Side-chain replacements in a nanobody against Flavobacteriales thioredoxin

This site on thioredoxin from Flavobacteriales mixes opposite charges with exposed nonpolar groups. A helix presents glutamates, an arginine and a lysine around a leucine, and the adjoining loops add more arginines, valines and a methionine. A binder has to cover the nonpolar surface while compensating any charged group that it shields from water.

Target sequence: METNKKNQLQILDFWAPKCRACENLGLFLDQLREKYGDAFELIKINAREYEEERLKFRVMNVPTLIFLKDGDLVFRNVGFDNDIKQVIENEIMNHLPR

Starting nanobody (VHH): QVQLQESGGGLVQAGGSLRLSCAASGYTVSISFMGWYRQAPGKEREFVAAITKSGRTDYADSVKGRFTISRDNAKNTVYLQMNSLKPEDTAVYYCAAENLYDGEDGYWGQGTQVTVSS

Here is the predicted structure of the unmutated complex.
């Protein structure tokens, strides 16, 4: 049996306190986590506390959503509104394991 | 409630230098990250450089060694020194500052045109 070495999608959600769009994105990602289960790992990063990660991923503003596949950046989005929801979900589907 | 005003753009021959300035005004006390982005015609806006209030910096690979970002906290001003300019550096350069409070877009200036002739 192979080890569990699968291409796993990691989603980085950079957020900050008192950020309404961050709250809305977080709720949406929680819904997607429920829908897709463990198909991706969700990592929520408080932008006020993690300067090194912000520099590494060039995160100027929040919310910023970053998708990593095997450590490689495959998707990036700044901001959040209803218009981007389908784009985010489509991007998750594009990277689901088989 | 932060306003950003860029200056210093213009036309320069390849190999030349320009220095961009971005003055911030308004409620600037808690702004840590400021930076520069650029957008060439027909292309997406791309990251150029960022600087934190503590002086830590990051650069796009395409500008490392040629561009230097710096900051004067007393004047609330960020600078971009651009040396060894190439035609591919031609773009509108935008100053940007973090907005971590309302979850809206960050603060952006109006942009300043940099044109590098061959």
């Amino acid at each position: 049996m192979e080890t569990n070495k699968k291409n796993q999608l990691q989603i980085l959600d950079f957020w900050a306190p008192k950020c309404r769009a961050c709250e809305n994105l977080g709720l949406f990602l929680d819904q997607l986590r429920e829908k897709y289960g463990d198909a991706f790992e969700l990592i929520k990063i408080n932008a006020r506390e993690y300067e090194e990660e912000r520099l590494k991923f060039r995160v100027m503003n929040v919310p910023t959503l970053i998708f990593l596949k095997d450590g490689d950046l495959v998707f990036r989005n700044v901001g959040f509104d209803n218009d981007i929801k389908q784009v985010i979900e489509n991007e998750i589907m594009n990277h689901l394991p088989r | 409630q932060v306003q950003l005003q860029e200056s210093g753009g213009g036309l320069v021959q390849a190999g030349g230098s320009l220095r961009l300035s971005c003055a911030a005004s308004g409620y600037t006390v808690s702004i840590s990250f400021m930076g520069w982005y650029r957008q060439a015609p027909g292309k997406e806006r791309e990251f150029v450089a960022a600087i934190t209030k503590s002086g830590r910096t990051d650069y796009a690979d395409s500008v490392k060694g040629r561009f230097t970002i710096s900051r004067d906290n007393a004047k609330n001003t960020v600078y971009l020194q651009m040396n060894s300019l190439k035609p591919e550096d031609t773009a509108v350069y935008y100053c940007a500052a973090e907005n971590l409070y309302d979850g809206e877009d960050g603060y952006w200036g109006q942009g300043t045109q940099v044109t590098v002739s061959s």

All structures and binding effects described here are computed, not measured. Numbering is sequential along each chain and follows no antibody scheme. Replacements are always in the binder, and each trial is made on the running best and compared with it.

Trial 1. Status of E98Y: predicted affinity falls below that of the starting design. E98, in CDR3, forms a salt bridge with target R54, which a neutral tyrosine cannot do. Losing that pair is a plausible cause, but the variant cannot be placed reliably on the target.

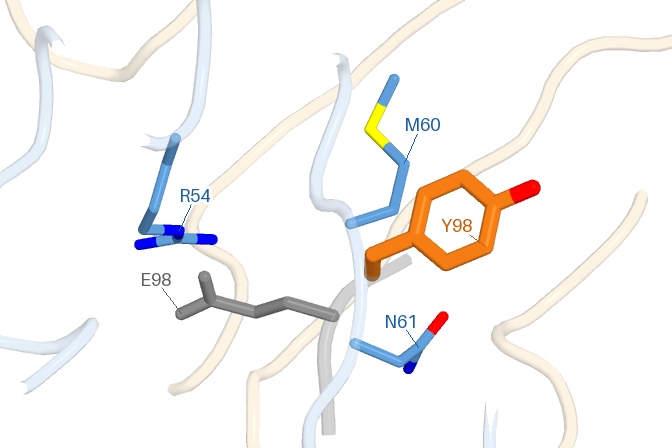
E98Y near target R54, M60 and N61, with the old side chain gray, the new one orange and target residues blue. Dashes in these pictures mark polar contacts in a single prediction; the text counts only contacts that most of the models share.

Trial 2. Predicted binding after D58A/E98H/Y101S: reduced. The original residues form salt bridges with target R58 and R54 and rest against target R48, respectively. With all three changed and the new binding geometry uncertain, no single replacement can be blamed.

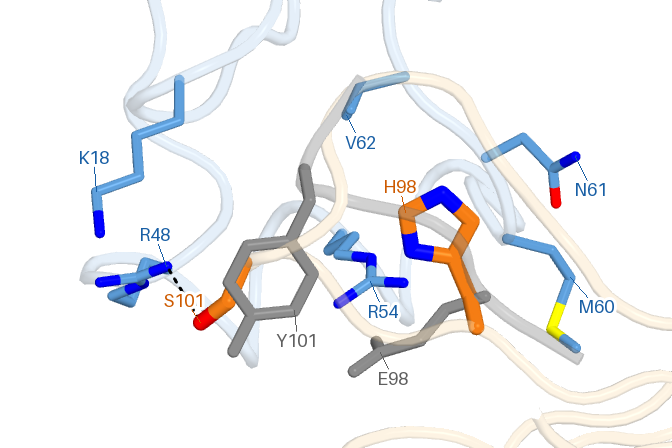
E98H and Y101S with target residues including K18, R48 and R54.

Trial 3. Applied to this binder, G103I is predicted to be detrimental. G103, in CDR3, only grazes target C19, A21, V62 and P63. Isoleucine may crowd this spot or restrict the loop backbone, though there is no dependable model of the complex to check.

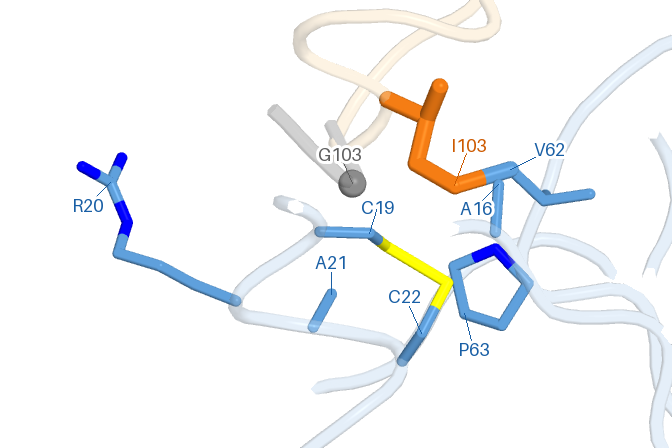
G103I with target residues including C19, A21, V62 and P63.

Trial 4. If D58N is applied, binding is expected to go up sharply. In CDR2, D58 lies against target L55 and forms a salt bridge with target R58. Asparagine keeps the packing and hydrogen bonds to both R58 and the L55 backbone. Unlike a carboxylate, its amide can donate a hydrogen bond to a backbone carbonyl, which probably explains the gain. This variant becomes the running best.

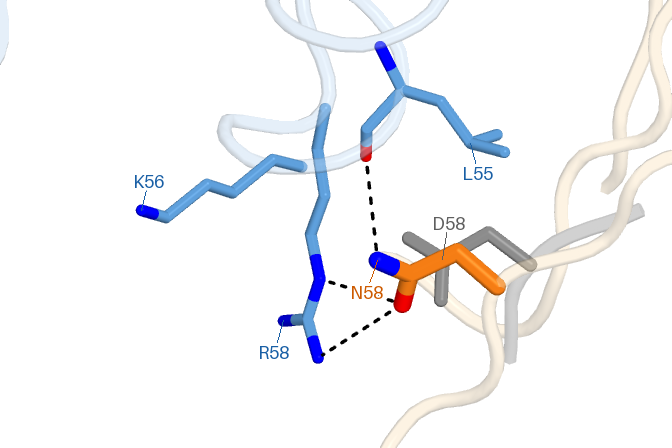
D58N beside target L55, K56 and R58.

Trial 5. Status of Y59W: computed affinity is diminished. Both residues hydrogen bond to target R58 through their own backbone, so the larger ring adds no interaction. The contacts do not explain the loss.

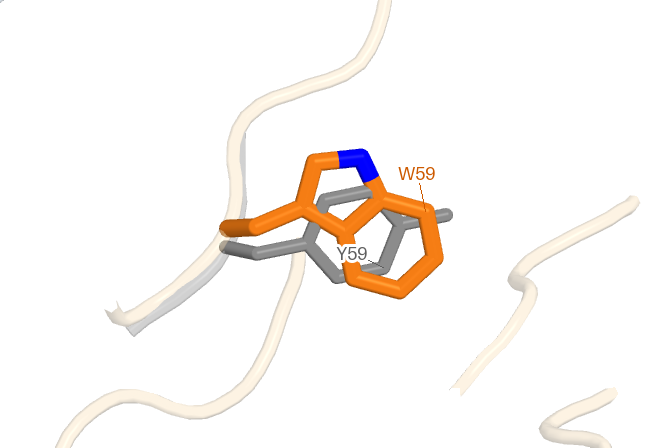
Y59W, with no target residue near enough to be drawn.

Trial 6. Modelled binding after G35F: improved. Glycine at this CDR1 position hardly reaches target M60, whereas phenylalanine sits against it, plausibly filling a gap beside the nonpolar methionine. Binder W108 now also meets M60, and the backbones of binder G103 and E104 gain hydrogen bonds to target V62 and N61, although binder S32 loses one to target E51. G35F is carried forward.

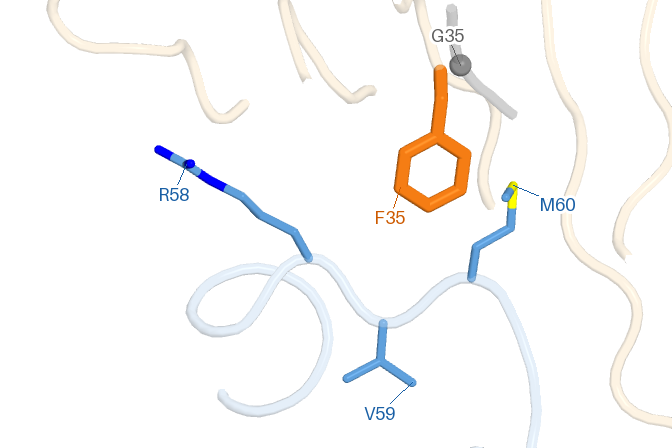
G35F beside target R58, V59 and M60.

Trial 7. Applied to the running best, R56M is predicted to be neutral for binding. A CDR2 salt bridge with target E52 gives way to packing against target E51, E52 and L55. The exchange appears roughly even, and the running best is unchanged.

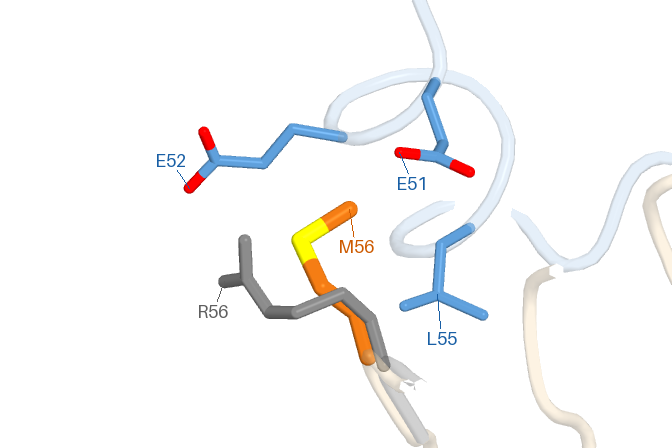
R56M beside target E51, E52 and L55.

Trial 8. If R56M/L100F/Y101E is applied, binding is expected to go up. M56 packs against target E52 in place of the salt bridge. F100 keeps the leucine's contacts with target A47, R48, R54 and V62 and extends to A16 and N61. E101 lies against target K18, whereas tyrosine only skims R48 and V62. Since R56M alone is neutral, the CDR3 pair probably contributes, but their effects are not separated. All three enter the running best.

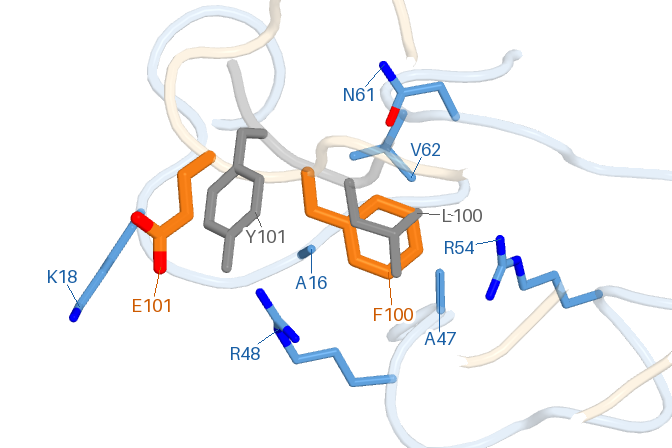
L100F and Y101E with target residues including A16, K18, R48 and N61.

Trial 9. Status of A96G/F100P/D102S: predicted affinity is diminished. Glycine gives up most of the alanine's contact with target M60, and proline reduces the broad packing of F100 to a light touch on target R48. S102 adds only glancing contacts where aspartate has no steady partner. Lost packing or an altered CDR3 shape could be responsible.

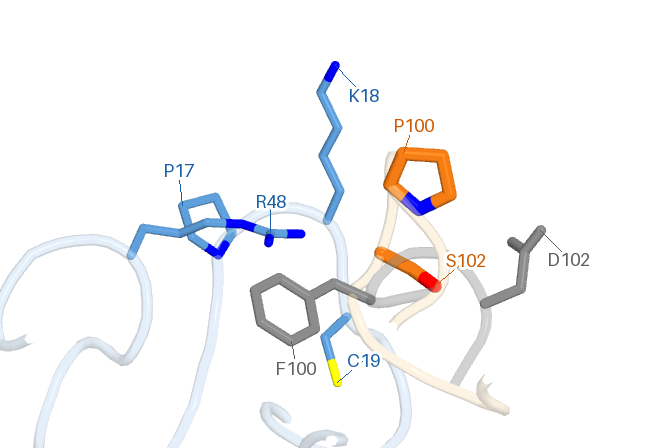
F100P and D102S near target P17, K18, C19 and R48, with the old binder laid onto the new pose.

Trial 10. Computed binding after T52I: reduced. Both side chains contact target L55, but elsewhere binder S32 loses its hydrogen bond to target R54 and binder E101 leaves target K18. Although binder N58 gains a bond to the target K56 backbone, the bulkier isoleucine may shift the interface unfavorably.

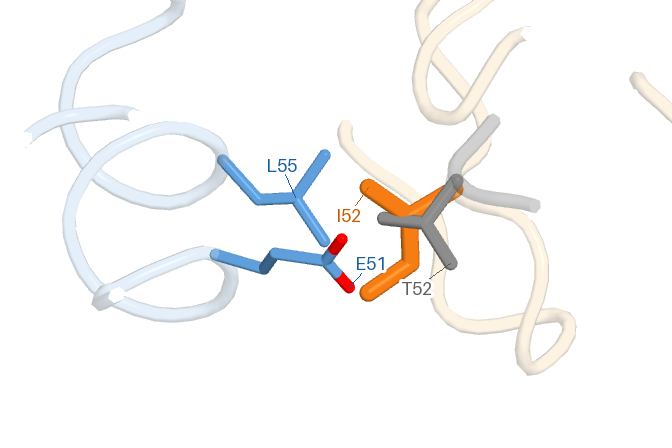
T52I beside target E51 and L55.

Trial 11. Applied to this binder, F35V is predicted to be strongly detrimental. The ring spans target R58, V59 and M60, while valine reaches only M60, and the backbone of binder N99 loses its hydrogen bond to target N61. The position seems to need reach as well as nonpolar character.

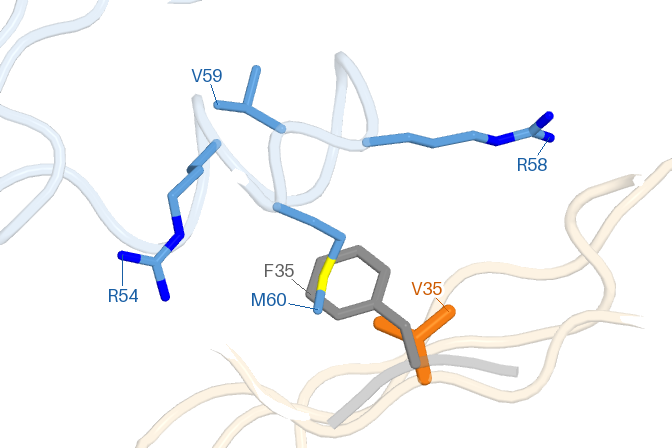
F35V with target R54, R58, V59 and M60.

Trial 12. If N58F/D102S/D105N is applied, binding is expected to go down steeply. Phenylalanine cannot make the asparagine's hydrogen bonds to target L55 and R58, while the two aspartates have little target contact to lose. This points to N58F, but it is not tested alone and the variant has no trustworthy bound arrangement.

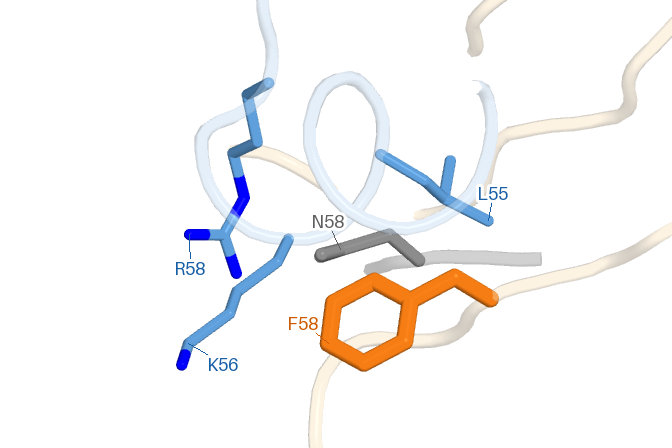
N58F beside target L55, K56 and R58.

Trial 13. Status of N58D/E98D/N99V: modelled affinity is greatly diminished. D58 regains the salt bridge with target R58 but forfeits the bond to the target L55 backbone. D98 still pairs with target R54, while V99 lacks the backbone hydrogen bond that N99 makes to target N61. The result agrees with trial 4, though any of the three may contribute.

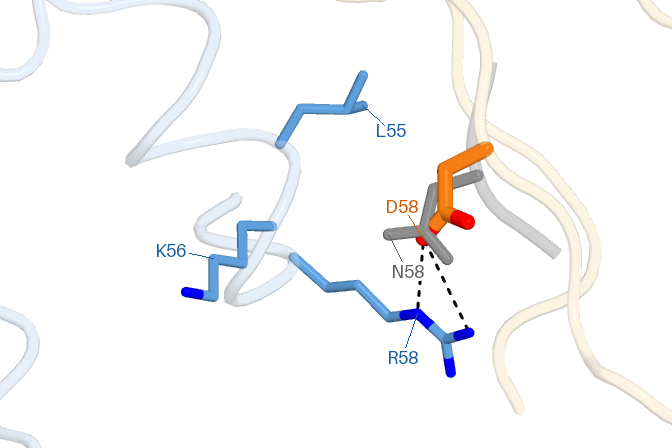
N58D beside target L55, K56 and R58.

Trial 14. Predicted binding after Y59N/A97G/F100L: reduced. Binder position 59 keeps its backbone bond to target R58, and position 97 stays marginal to target M60. Leucine gives up the ring's contacts with target A16 and N61. That is the clearest change among the three, but the other two could affect loop shape.

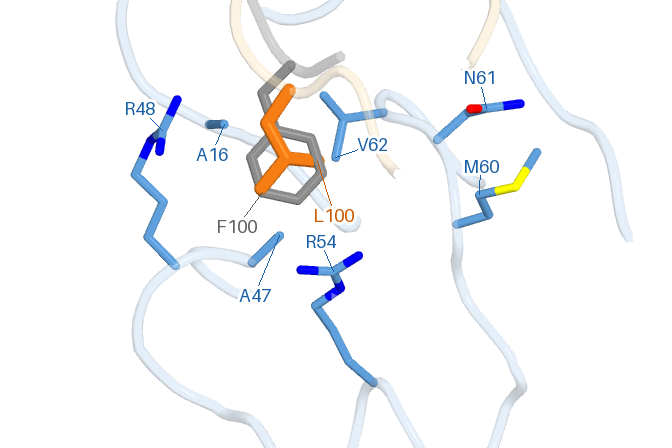
F100L with target residues including A16, R48, R54 and N61.

Trial 15. Applied to the running best, F33G is predicted to be highly detrimental to binding. In CDR1, F33 covers target E51, R54 and L55 on the helix, and glycine keeps no steady contact. CDR2 gains contacts with target E51, but these apparently cannot make up for the ring.

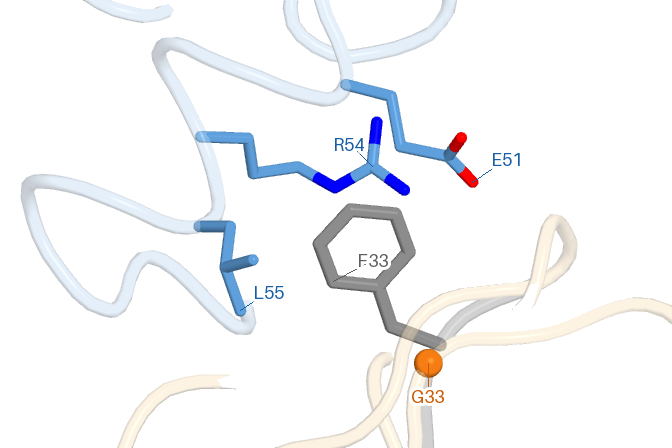
F33G facing target E51, R54 and L55.

Trial 16. If F35G/N58D/E98D is applied, binding is expected to drop substantially. Packing across target R58, V59 and M60 largely disappears, and D58 trades the bond to the target L55 backbone for a salt bridge with R58. D98 retains its pairing with target R54. Undoing two individually favorable replacements probably accounts for much of the loss.

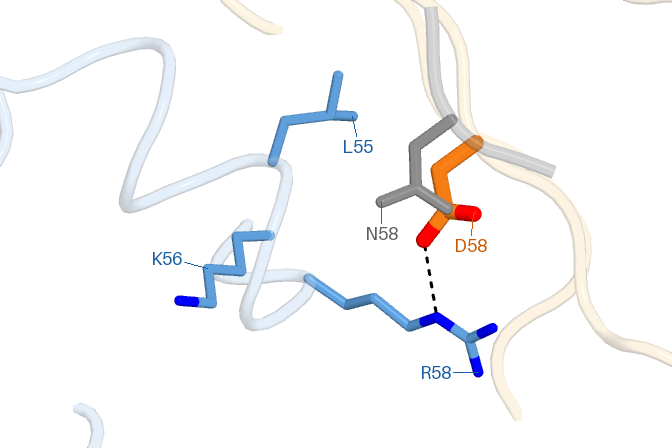
N58D with target L55, K56 and R58.

Trial 17. Status of F33D: computed affinity is diminished. Aspartate forms a salt bridge with target R54, but it gives up the ring's packing and sits near the like charge of target E51. The new ion pair may explain why the penalty is smaller than with glycine.

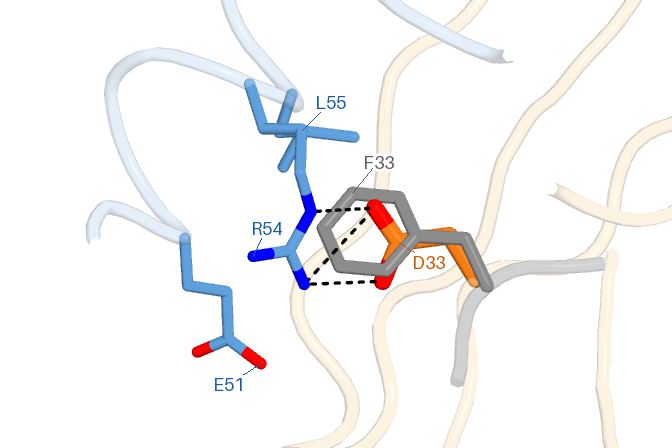
F33D facing target E51, R54 and L55.

Trial 18. Modelled binding after D105F: essentially unchanged. Aspartate only brushes target N61, and phenylalanine does little more at target M60 and N61, which suggests a peripheral position. A new salt bridge between binder E101 and target R48 brings no clear benefit, and the replacement is not kept.

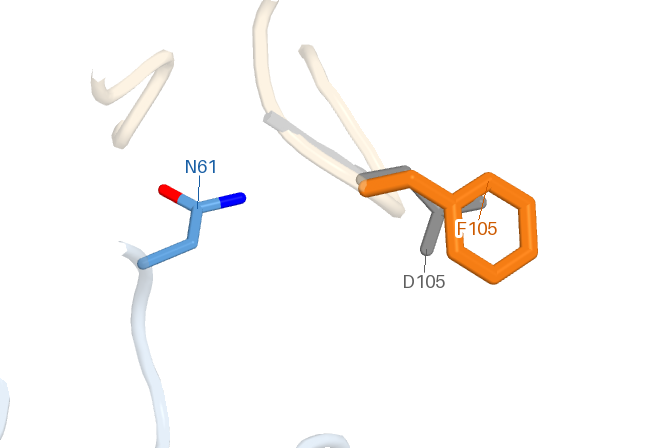
D105F near target N61.

The overall best is the design from trial 8, which carries G35F/R56M/D58N/L100F/Y101E. Its interface is modelled with confidence, and it is predicted to bind far better than the starting nanobody.

Final sequence: QVQLQESGGGLVQAGGSLRLSCAASGYTVSISFMFWYRQAPGKEREFVAAITKSGMTNYADSVKGRFTISRDNAKNTVYLQMNSLKPEDTAVYYCAAENFEDGEDGYWGQGTQVTVSS

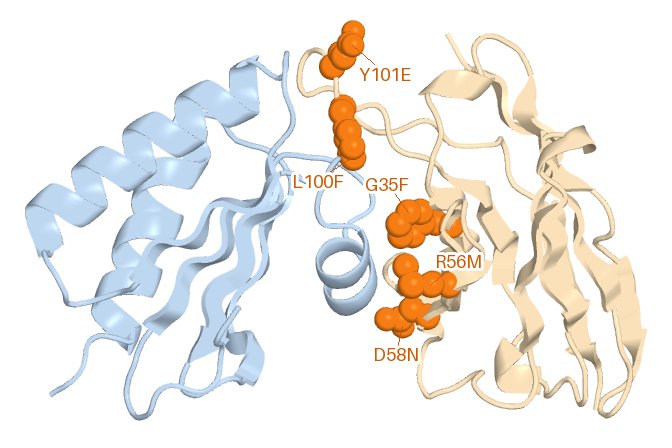
The whole final complex, with the target pale blue, the binder pale orange and side chains that differ from the start as orange spheres.

The predictions favor aromatic packing combined with well-placed polar groups. Binder F33 covers the target helix at E51, R54 and L55, and binder F35 covers the target loop from R58 to M60, with binder Y37, A96 and W108 also surrounding the methionine. Phenylalanine appears to suit binder position 100 as well, though that evidence comes only from combined replacements. Binder position 58 favors asparagine, whose amide engages both the target L55 backbone and target R58. An acidic side chain at binder position 98, opposite target R54, appears worth keeping.

The predictions disfavor small side chains at binder positions 33 and 35, and aspartate at 33 or 58 even though it forms a salt bridge in both places. They also disfavor the added bulk of isoleucine at 52 or 103 and tryptophan at 59. Binder positions 56 and 105 are more permissive, each accepting the nonpolar side chain tried in place of a charged one with little change in expected binding.